Target, nitrogen fixation protein NifZ from Pseudomonadota: MAPVEGPAYQWGQCVVALGDLVNDGSFPDVPDGAVLVDVGSEGEVVQVGVHEASQLPVYMVDFAGRVVGCAEGEIMLAMELHDLARQARPSLGAQP

Starting design, a 63-residue minibinder: LKFYRILGKEVITEVKNGILRIYIFDKKKGRFELVFIFKANPEFVKSEKNIRLLIRYLIKRFQ

The site lay along the edge of a NifZ sheet. The binder's fourth strand paired with it through backbone hydrogen bonds to target Val48, Val50 and Glu52. The following loop and first helix met target Trp11, Val46 and Gln47, while the second helix covered target Val58, Met60, Gly69 and Cys70 and reached the loop from Asp24 to Pro28.

All structures and binding effects here were computed, and none was measured. Each mutant carried one swap in the best design so far, the incumbent, and was judged against it.

## Mutant 1: Lys39Glu

Lys39Glu was expected to leave binding as it was. This binder strand residue kept its packing on target Trp11 and its backbone pairing with Val48, while another backbone hydrogen bond moved from Trp11 to Gln47. Main-chain bonds are available to either residue, which may explain why reversing the charge mattered so little. The starting design remained the incumbent.

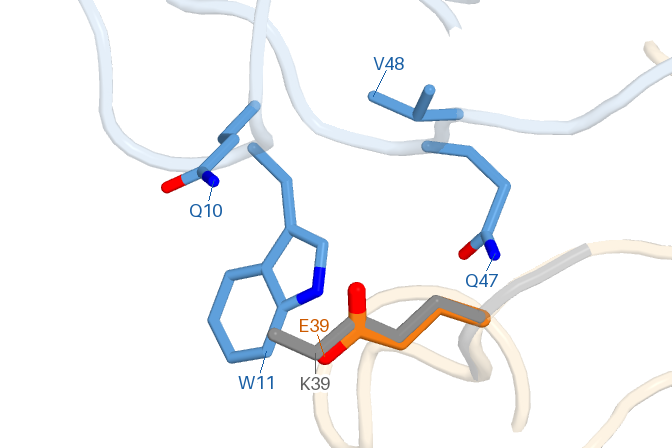
Lys39Glu near target Trp11, Gln47 and Val48, with the old side chain in gray, the new one in orange and target residues in blue. In every panel, a dashed line is a polar contact in that particular model; the discussion ignores those that don't recur across predictions.

## Mutant 2: Phe38Leu

The predicted binding verdict on Phe38Leu was steady. On the binder's pairing strand, phenylalanine had touched target Gln47, Val48, Gly49 and Val58. Leucine kept Val48 and Gly49 and added Pro7, while binder Phe36 shifted from target His51 onto Val48 and Gly49. That repacking perhaps compensated for the smaller side chain. The swap was not kept.

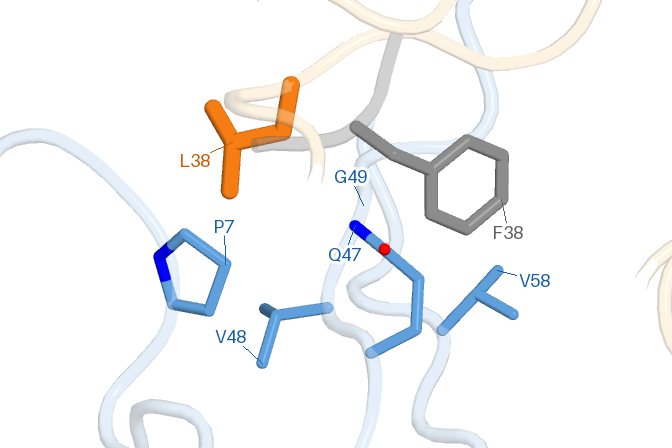
Phe38Leu with target Pro7, Gln47, Val48, Gly49 and Val58.

## Mutant 3: Phe44Met

Phe44Met seemed to leave the modelled affinity lower. From the binder's first helix, phenylalanine had packed against target Val46, Gln47 and Met60. Methionine exchanged Met60 for Val67, and nearby binder Asn41 lost its packing on target Val46 and its bond to Gln47. A flexible chain probably supported this corner less well than a broad, rigid ring.

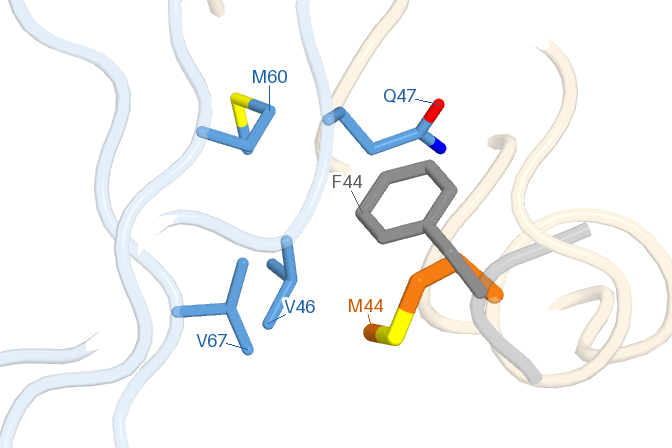
Phe44Met with target Val46, Gln47, Met60 and Val67.

## Mutant 4: Tyr57Phe

Tyr57Phe was predicted to make little difference to binding. Without its hydroxyl, the ring on the binder's second helix still lay against target Gly69 and Cys70, though it left Val58. Glycine exposes a flat patch of backbone that either ring can cover, so the hydroxyl appeared dispensable. The incumbent kept its tyrosine.

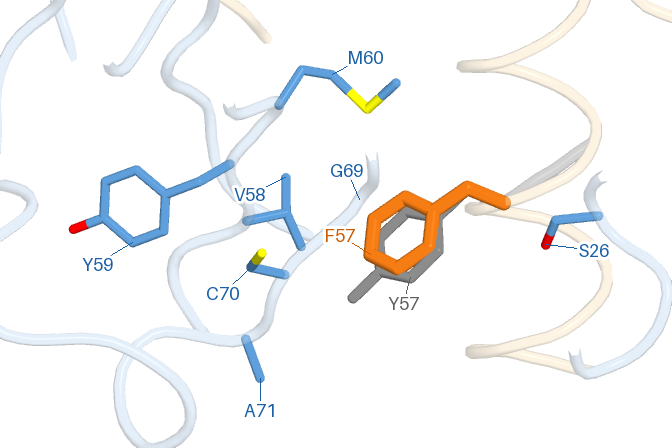
Tyr57Phe with target Val58, Gly69, Cys70 and their neighbours.

## Mutant 5: Asn41Ser

For Asn41Ser, the computed verdict was much weaker binding. In the binder loop after the pairing strand, asparagine had packed on target Trp11 and Val46, bonded to the Val46 backbone, and used its own backbone to bond to Gln47. Serine preserved both bonds and the Trp11 contact, but packed on Gln47 instead of Val46. Farther off, binder Leu34 lost target Glu52, and binder Arg61 gained target Pro57 and Ala71. These modest changes did not readily explain so large a drop.

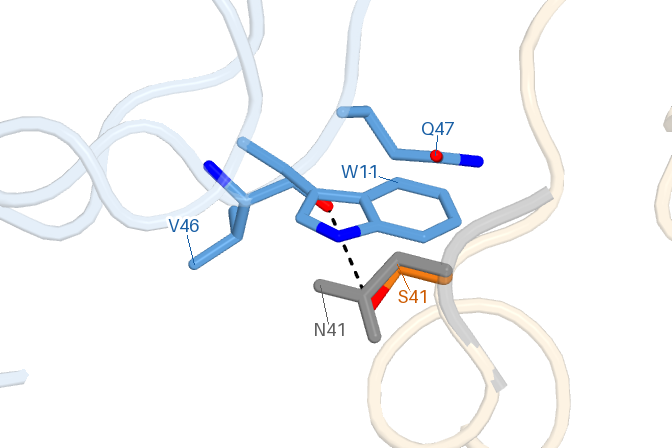
Asn41Ser with target Trp11, Val46 and Gln47.

## Mutant 6: Phe44His

It appeared that Phe44His lowered the predicted affinity. Histidine held only target Val46, giving up Gln47 and Met60, and binder Asn41 lost the same contacts as in the methionine mutant. A smaller, polar ring was evidently no substitute. Both swaps suggested that a large hydrophobic ring was needed to reach target Met60 and steady the adjoining binder loop.

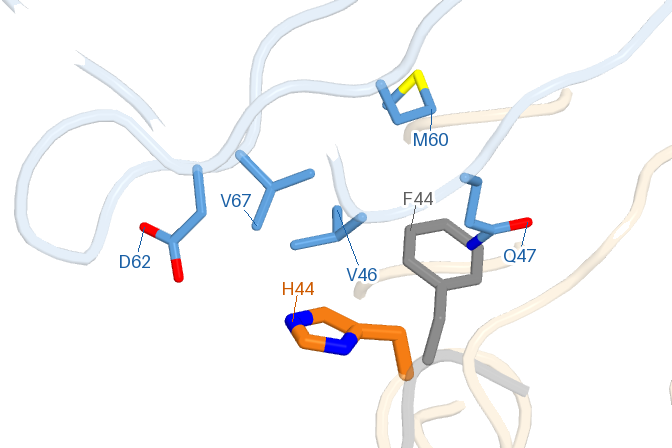
Phe44His with target Val46, Gln47, Met60, Asp62 and Val67.

## Mutant 7: Leu54Ala

Leu54Ala was expected to weaken binding sharply. Alanine, on the binder's second helix, still touched target Met60, but its surroundings rearranged. Binder Phe38 reached target Met60, and binder Phe44 and Asn50 reached target Val67. Meanwhile, binder Tyr57 lost target Val58 and Cys70, and binder Lys60 lost target Gly25. Leucine's bulk had probably helped seat the whole helix.

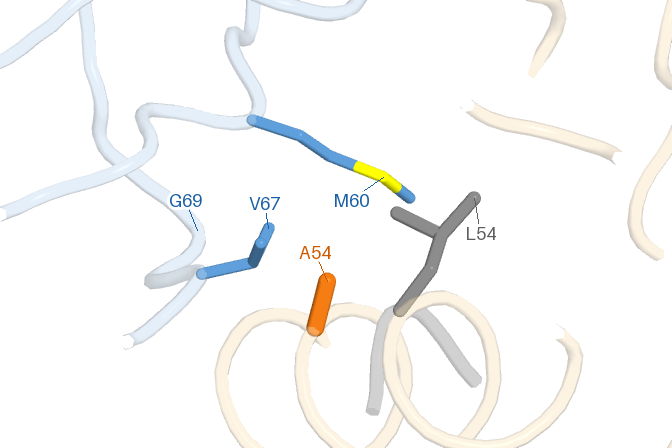
Leu54Ala with target Met60, Val67 and Gly69.

## Mutant 8: Pro42Asn

The modelled binding verdict on Pro42Asn was unfavorable. Proline, at the start of the binder's first helix, had rested on target Trp11, whereas asparagine found no lasting partner. Binder Leu34 also lost target Glu52, although binder Arg61 gained target Ala71. Proline stacks well on aromatic rings and restrains the backbone, and losing either property could have hurt.

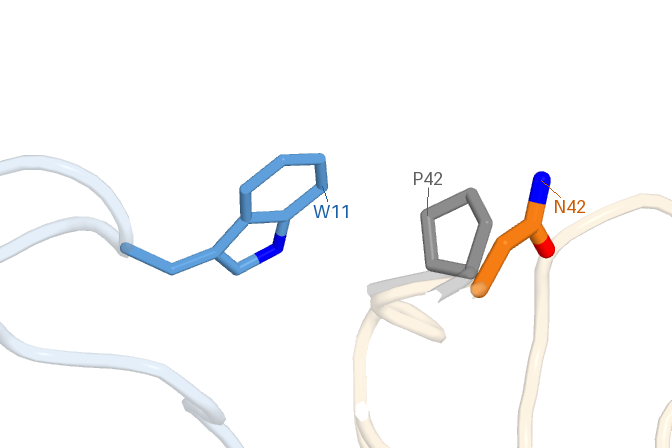
Pro42Asn beside target Trp11.

## Mutant 9: Leu58Trp

Leu58Trp seemed to leave the computed affinity where it was. On the binder's second helix, tryptophan kept leucine's contact with target Val58 and extended to Gly69 and Cys70. Binder Leu53 gained target Met60 and Val67, but binder Tyr57 lost target Val58, and binder Phe38 and Asn41 each shed some packing. The larger ring apparently redistributed contact without a net gain, and it was not adopted.

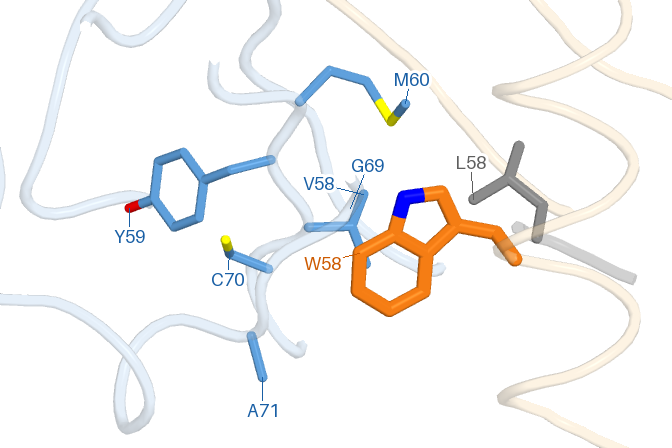
Leu58Trp with target Val58, Met60, Gly69 and Cys70.

## Mutant 10: Asn41Ile

Asn41Ile was predicted to weaken binding. Isoleucine packed on target Trp11 and Gln47, but both of asparagine's hydrogen bonds disappeared, and a hydrocarbon side chain cannot replace the one to the Val46 backbone. Yet serine had kept both bonds and fared worse, so asparagine's particular shape probably mattered too.

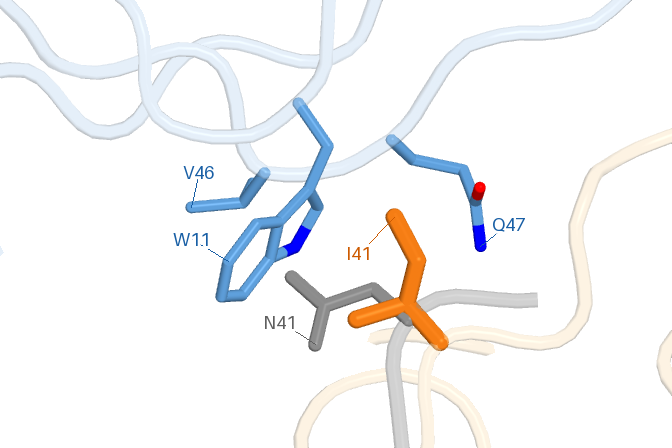
Asn41Ile with target Trp11, Val46 and Gln47.

## Mutant 11: Leu58Arg

The prediction for Leu58Arg was a severe loss of binding. Arginine left target Val58 for His51. Binder Tyr57 came away from target Val58 and Cys70, and binder Ile37 from target Glu52. Since tryptophan had been tolerated, size alone was an unlikely cause. More plausibly, a charged group was poorly suited to covering a hydrophobic valine.

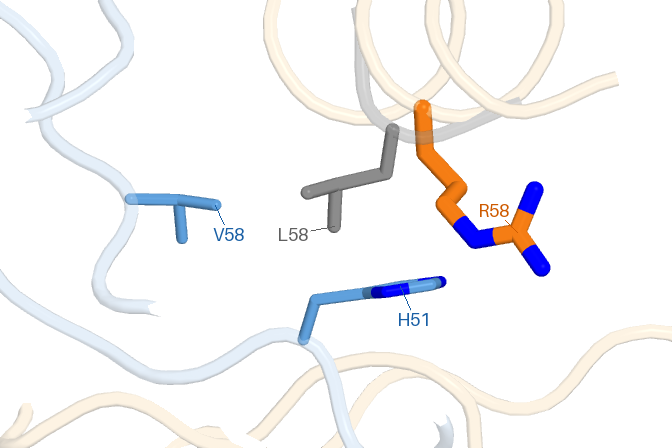
Leu58Arg with target His51 and Val58.

## Mutant 12: Leu7Phe

It seemed that Leu7Phe raised the predicted affinity. Leucine, in a binder loop, had made no persistent contact with NifZ. Phenylalanine only grazed target Gly25 and Ser26, but binder Leu53 now also packed on target Pro28. The ring may have helped settle the binder against this target loop, though the direct contact was too faint to be sure. This mutant became the incumbent.

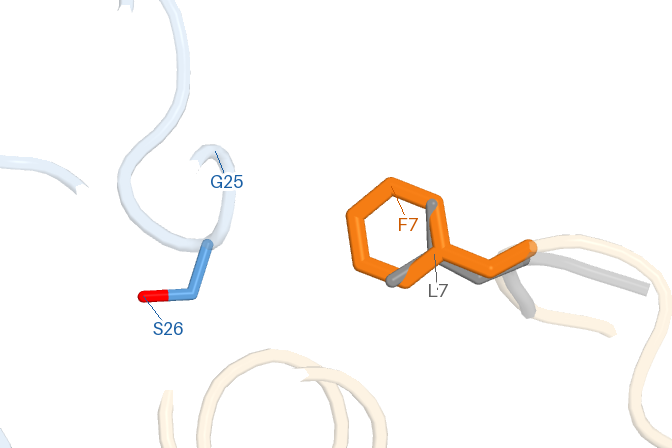
Leu7Phe near target Gly25 and Ser26.

## Mutant 13: Lys39Glu

Lys39Glu, now alongside Phe7, was again expected to leave binding unchanged. The binder's backbone pairing with target Val48 survived, and the other backbone bond once more moved from target Trp11 to Gln47. The repeat supported the view that this position worked mainly through its main chain. The incumbent retained lysine.

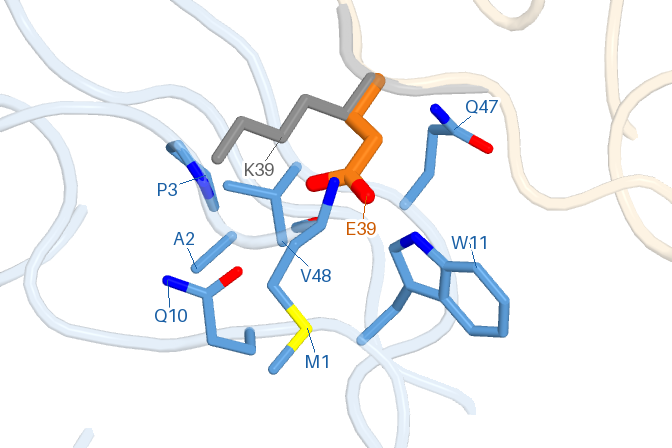
Lys39Glu with target Gln10, Trp11, Gln47, Val48 and the target's N-terminal residues.

## Mutant 14: Asn41Asp

The computed verdict on Asn41Asp was far poorer binding. Aspartate kept the packing on target Trp11 but lost the bonds to Val46 and Gln47. The incumbent's salt bridge between binder Arg61 and target Glu74 also went. Although shaped like asparagine, charged aspartate cannot donate a side-chain hydrogen bond and would repel a backbone carbonyl. With serine and isoleucine, it suggested that the position needed both the amide's shape and its chemistry.

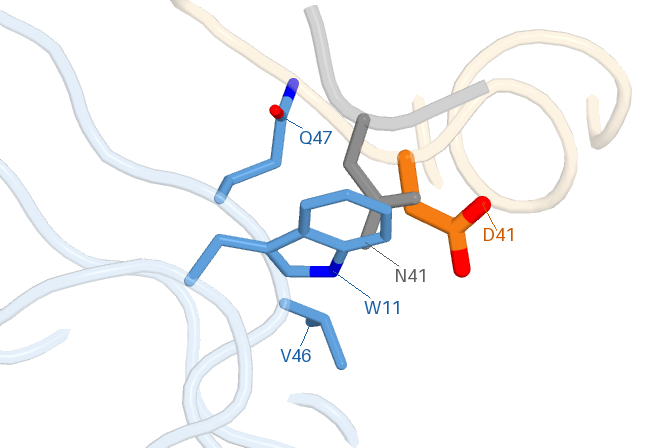
Asn41Asp with target Trp11, Val46 and Gln47.

## Mutant 15: Leu53Phe

Leu53Phe appeared to leave the modelled affinity far lower. From the binder's second helix, leucine had packed on target Phe27 and Pro28. Phenylalanine lost Pro28 while adding Ser26, Met60, Val67 and Val68. However, binder Arg56 lost its bond to the target Gly25 backbone, and binder Lys60 left target Ser26. The ring probably wedged the helix and target loop apart, so touching more residues did not mean fitting better.

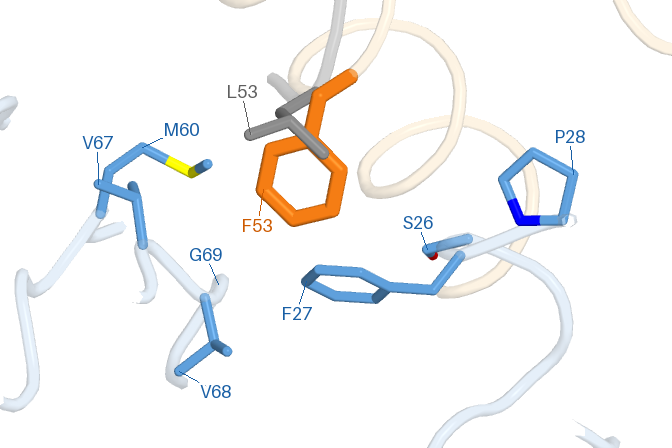
Leu53Phe with target Ser26, Phe27, Pro28, Met60, Val67 and Val68.

## Mutant 16: Leu1Ser

Leu1Ser was expected to improve binding. Neither residue at the binder's N-terminus made sustained contact with NifZ. Elsewhere, binder Tyr57 gained a bond to the target Ala71 backbone, while binder Arg61 exchanged its salt bridge with target Glu74 for a bond to the Pro57 backbone and packing on Ala71. The contacts did not reveal how so remote a swap helped. The double mutant, Leu1Ser/Leu7Phe, became the incumbent.

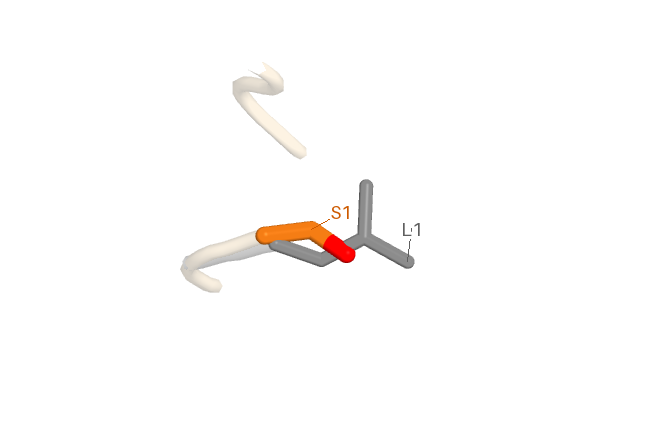
Leu1Ser, with no target residue close enough to be drawn.

## Mutant 17: Tyr57Phe

On the new incumbent, the predicted verdict for Tyr57Phe was steady binding. Phenylalanine lost the bond to target Ala71 and traded Val58 for Met60, but still covered Gly69 and Cys70. Binder Arg61 returned from target Pro57 and Ala71 to Glu74. Undoing those contacts cost little, so they were unlikely to account for the gain from Leu1Ser. Tyrosine stayed.

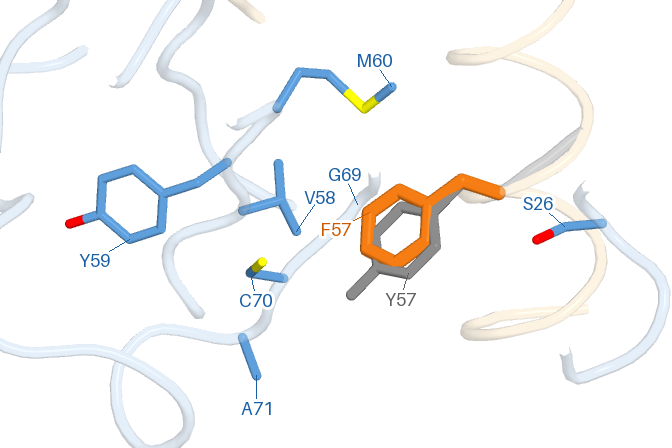
Tyr57Phe with target Val58, Met60, Gly69, Cys70 and Ala71.

## Mutant 18: Leu54Pro

Leu54Pro seemed to reduce the computed affinity greatly. Proline kept target Met60 and added Val67 and Val68, and binder Phe7 settled onto target Gly25 and Ser26. However, binder Leu53 and Arg56 both lost target Pro28, and binder Lys39 lost its bond to target Trp11. Like alanine, proline lacks leucine's reach, and it probably also distorted the helix because it has no backbone NH to donate.

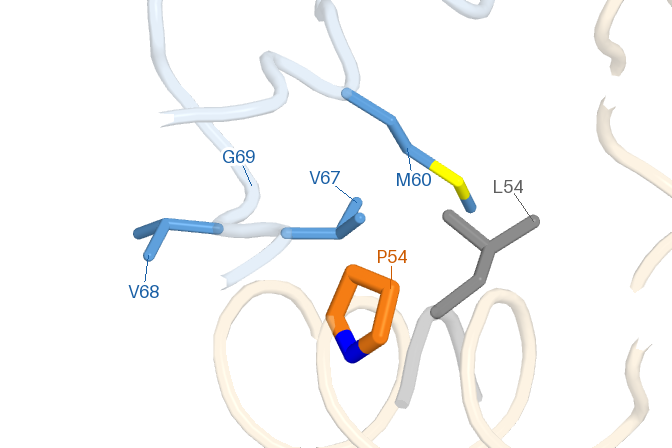
Leu54Pro with target Met60, Val67, Val68 and Gly69.

## The resulting design

The best design was Leu1Ser/Leu7Phe, with a confidently modelled interface and predicted binding far better than that of the start.

Final sequence: SKFYRIFGKEVITEVKNGILRIYIFDKKKGRFELVFIFKANPEFVKSEKNIRLLIRYLIKRFQ

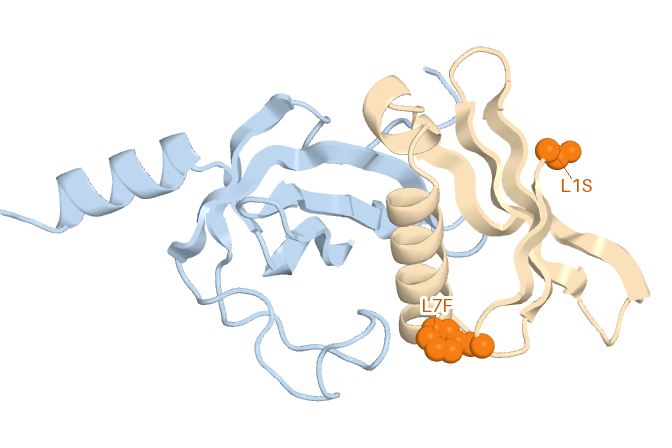
The final complex, with NifZ in pale blue, the binder in pale orange and the side chains of Ser1 and Phe7 as orange spheres.

## What NifZ wanted from a binder

The predictions favored a strand paired with target Val48, Val50 and Glu52, beside a helix laid across the hydrophobic face of the sheet. On the strand, binder position 38 accepted phenylalanine or leucine, and position 39 either charge. Just beyond it, the preferences were strict: binder Asn41 to bond with the target Val46 backbone, binder Pro42 against target Trp11, and binder Phe44 across target Val46, Gln47 and Met60.

On the second helix, the predictions favored leucine at binder position 53 against target Phe27 and Pro28, and at 54 against target Met60. Position 57 worked with either aromatic ring over target Gly69 and Cys70, and position 58 with leucine or tryptophan over target Val58. Both gains came from outside this core: binder Phe7 near target Gly25 and Ser26, and binder Ser1 for reasons that remained unclear.

The changes to avoid, by these predictions, were replacing the binder's Asn41, Pro42 or Phe44, enlarging Leu53, shortening Leu54 or putting proline there, and placing a charged side chain such as arginine at position 58.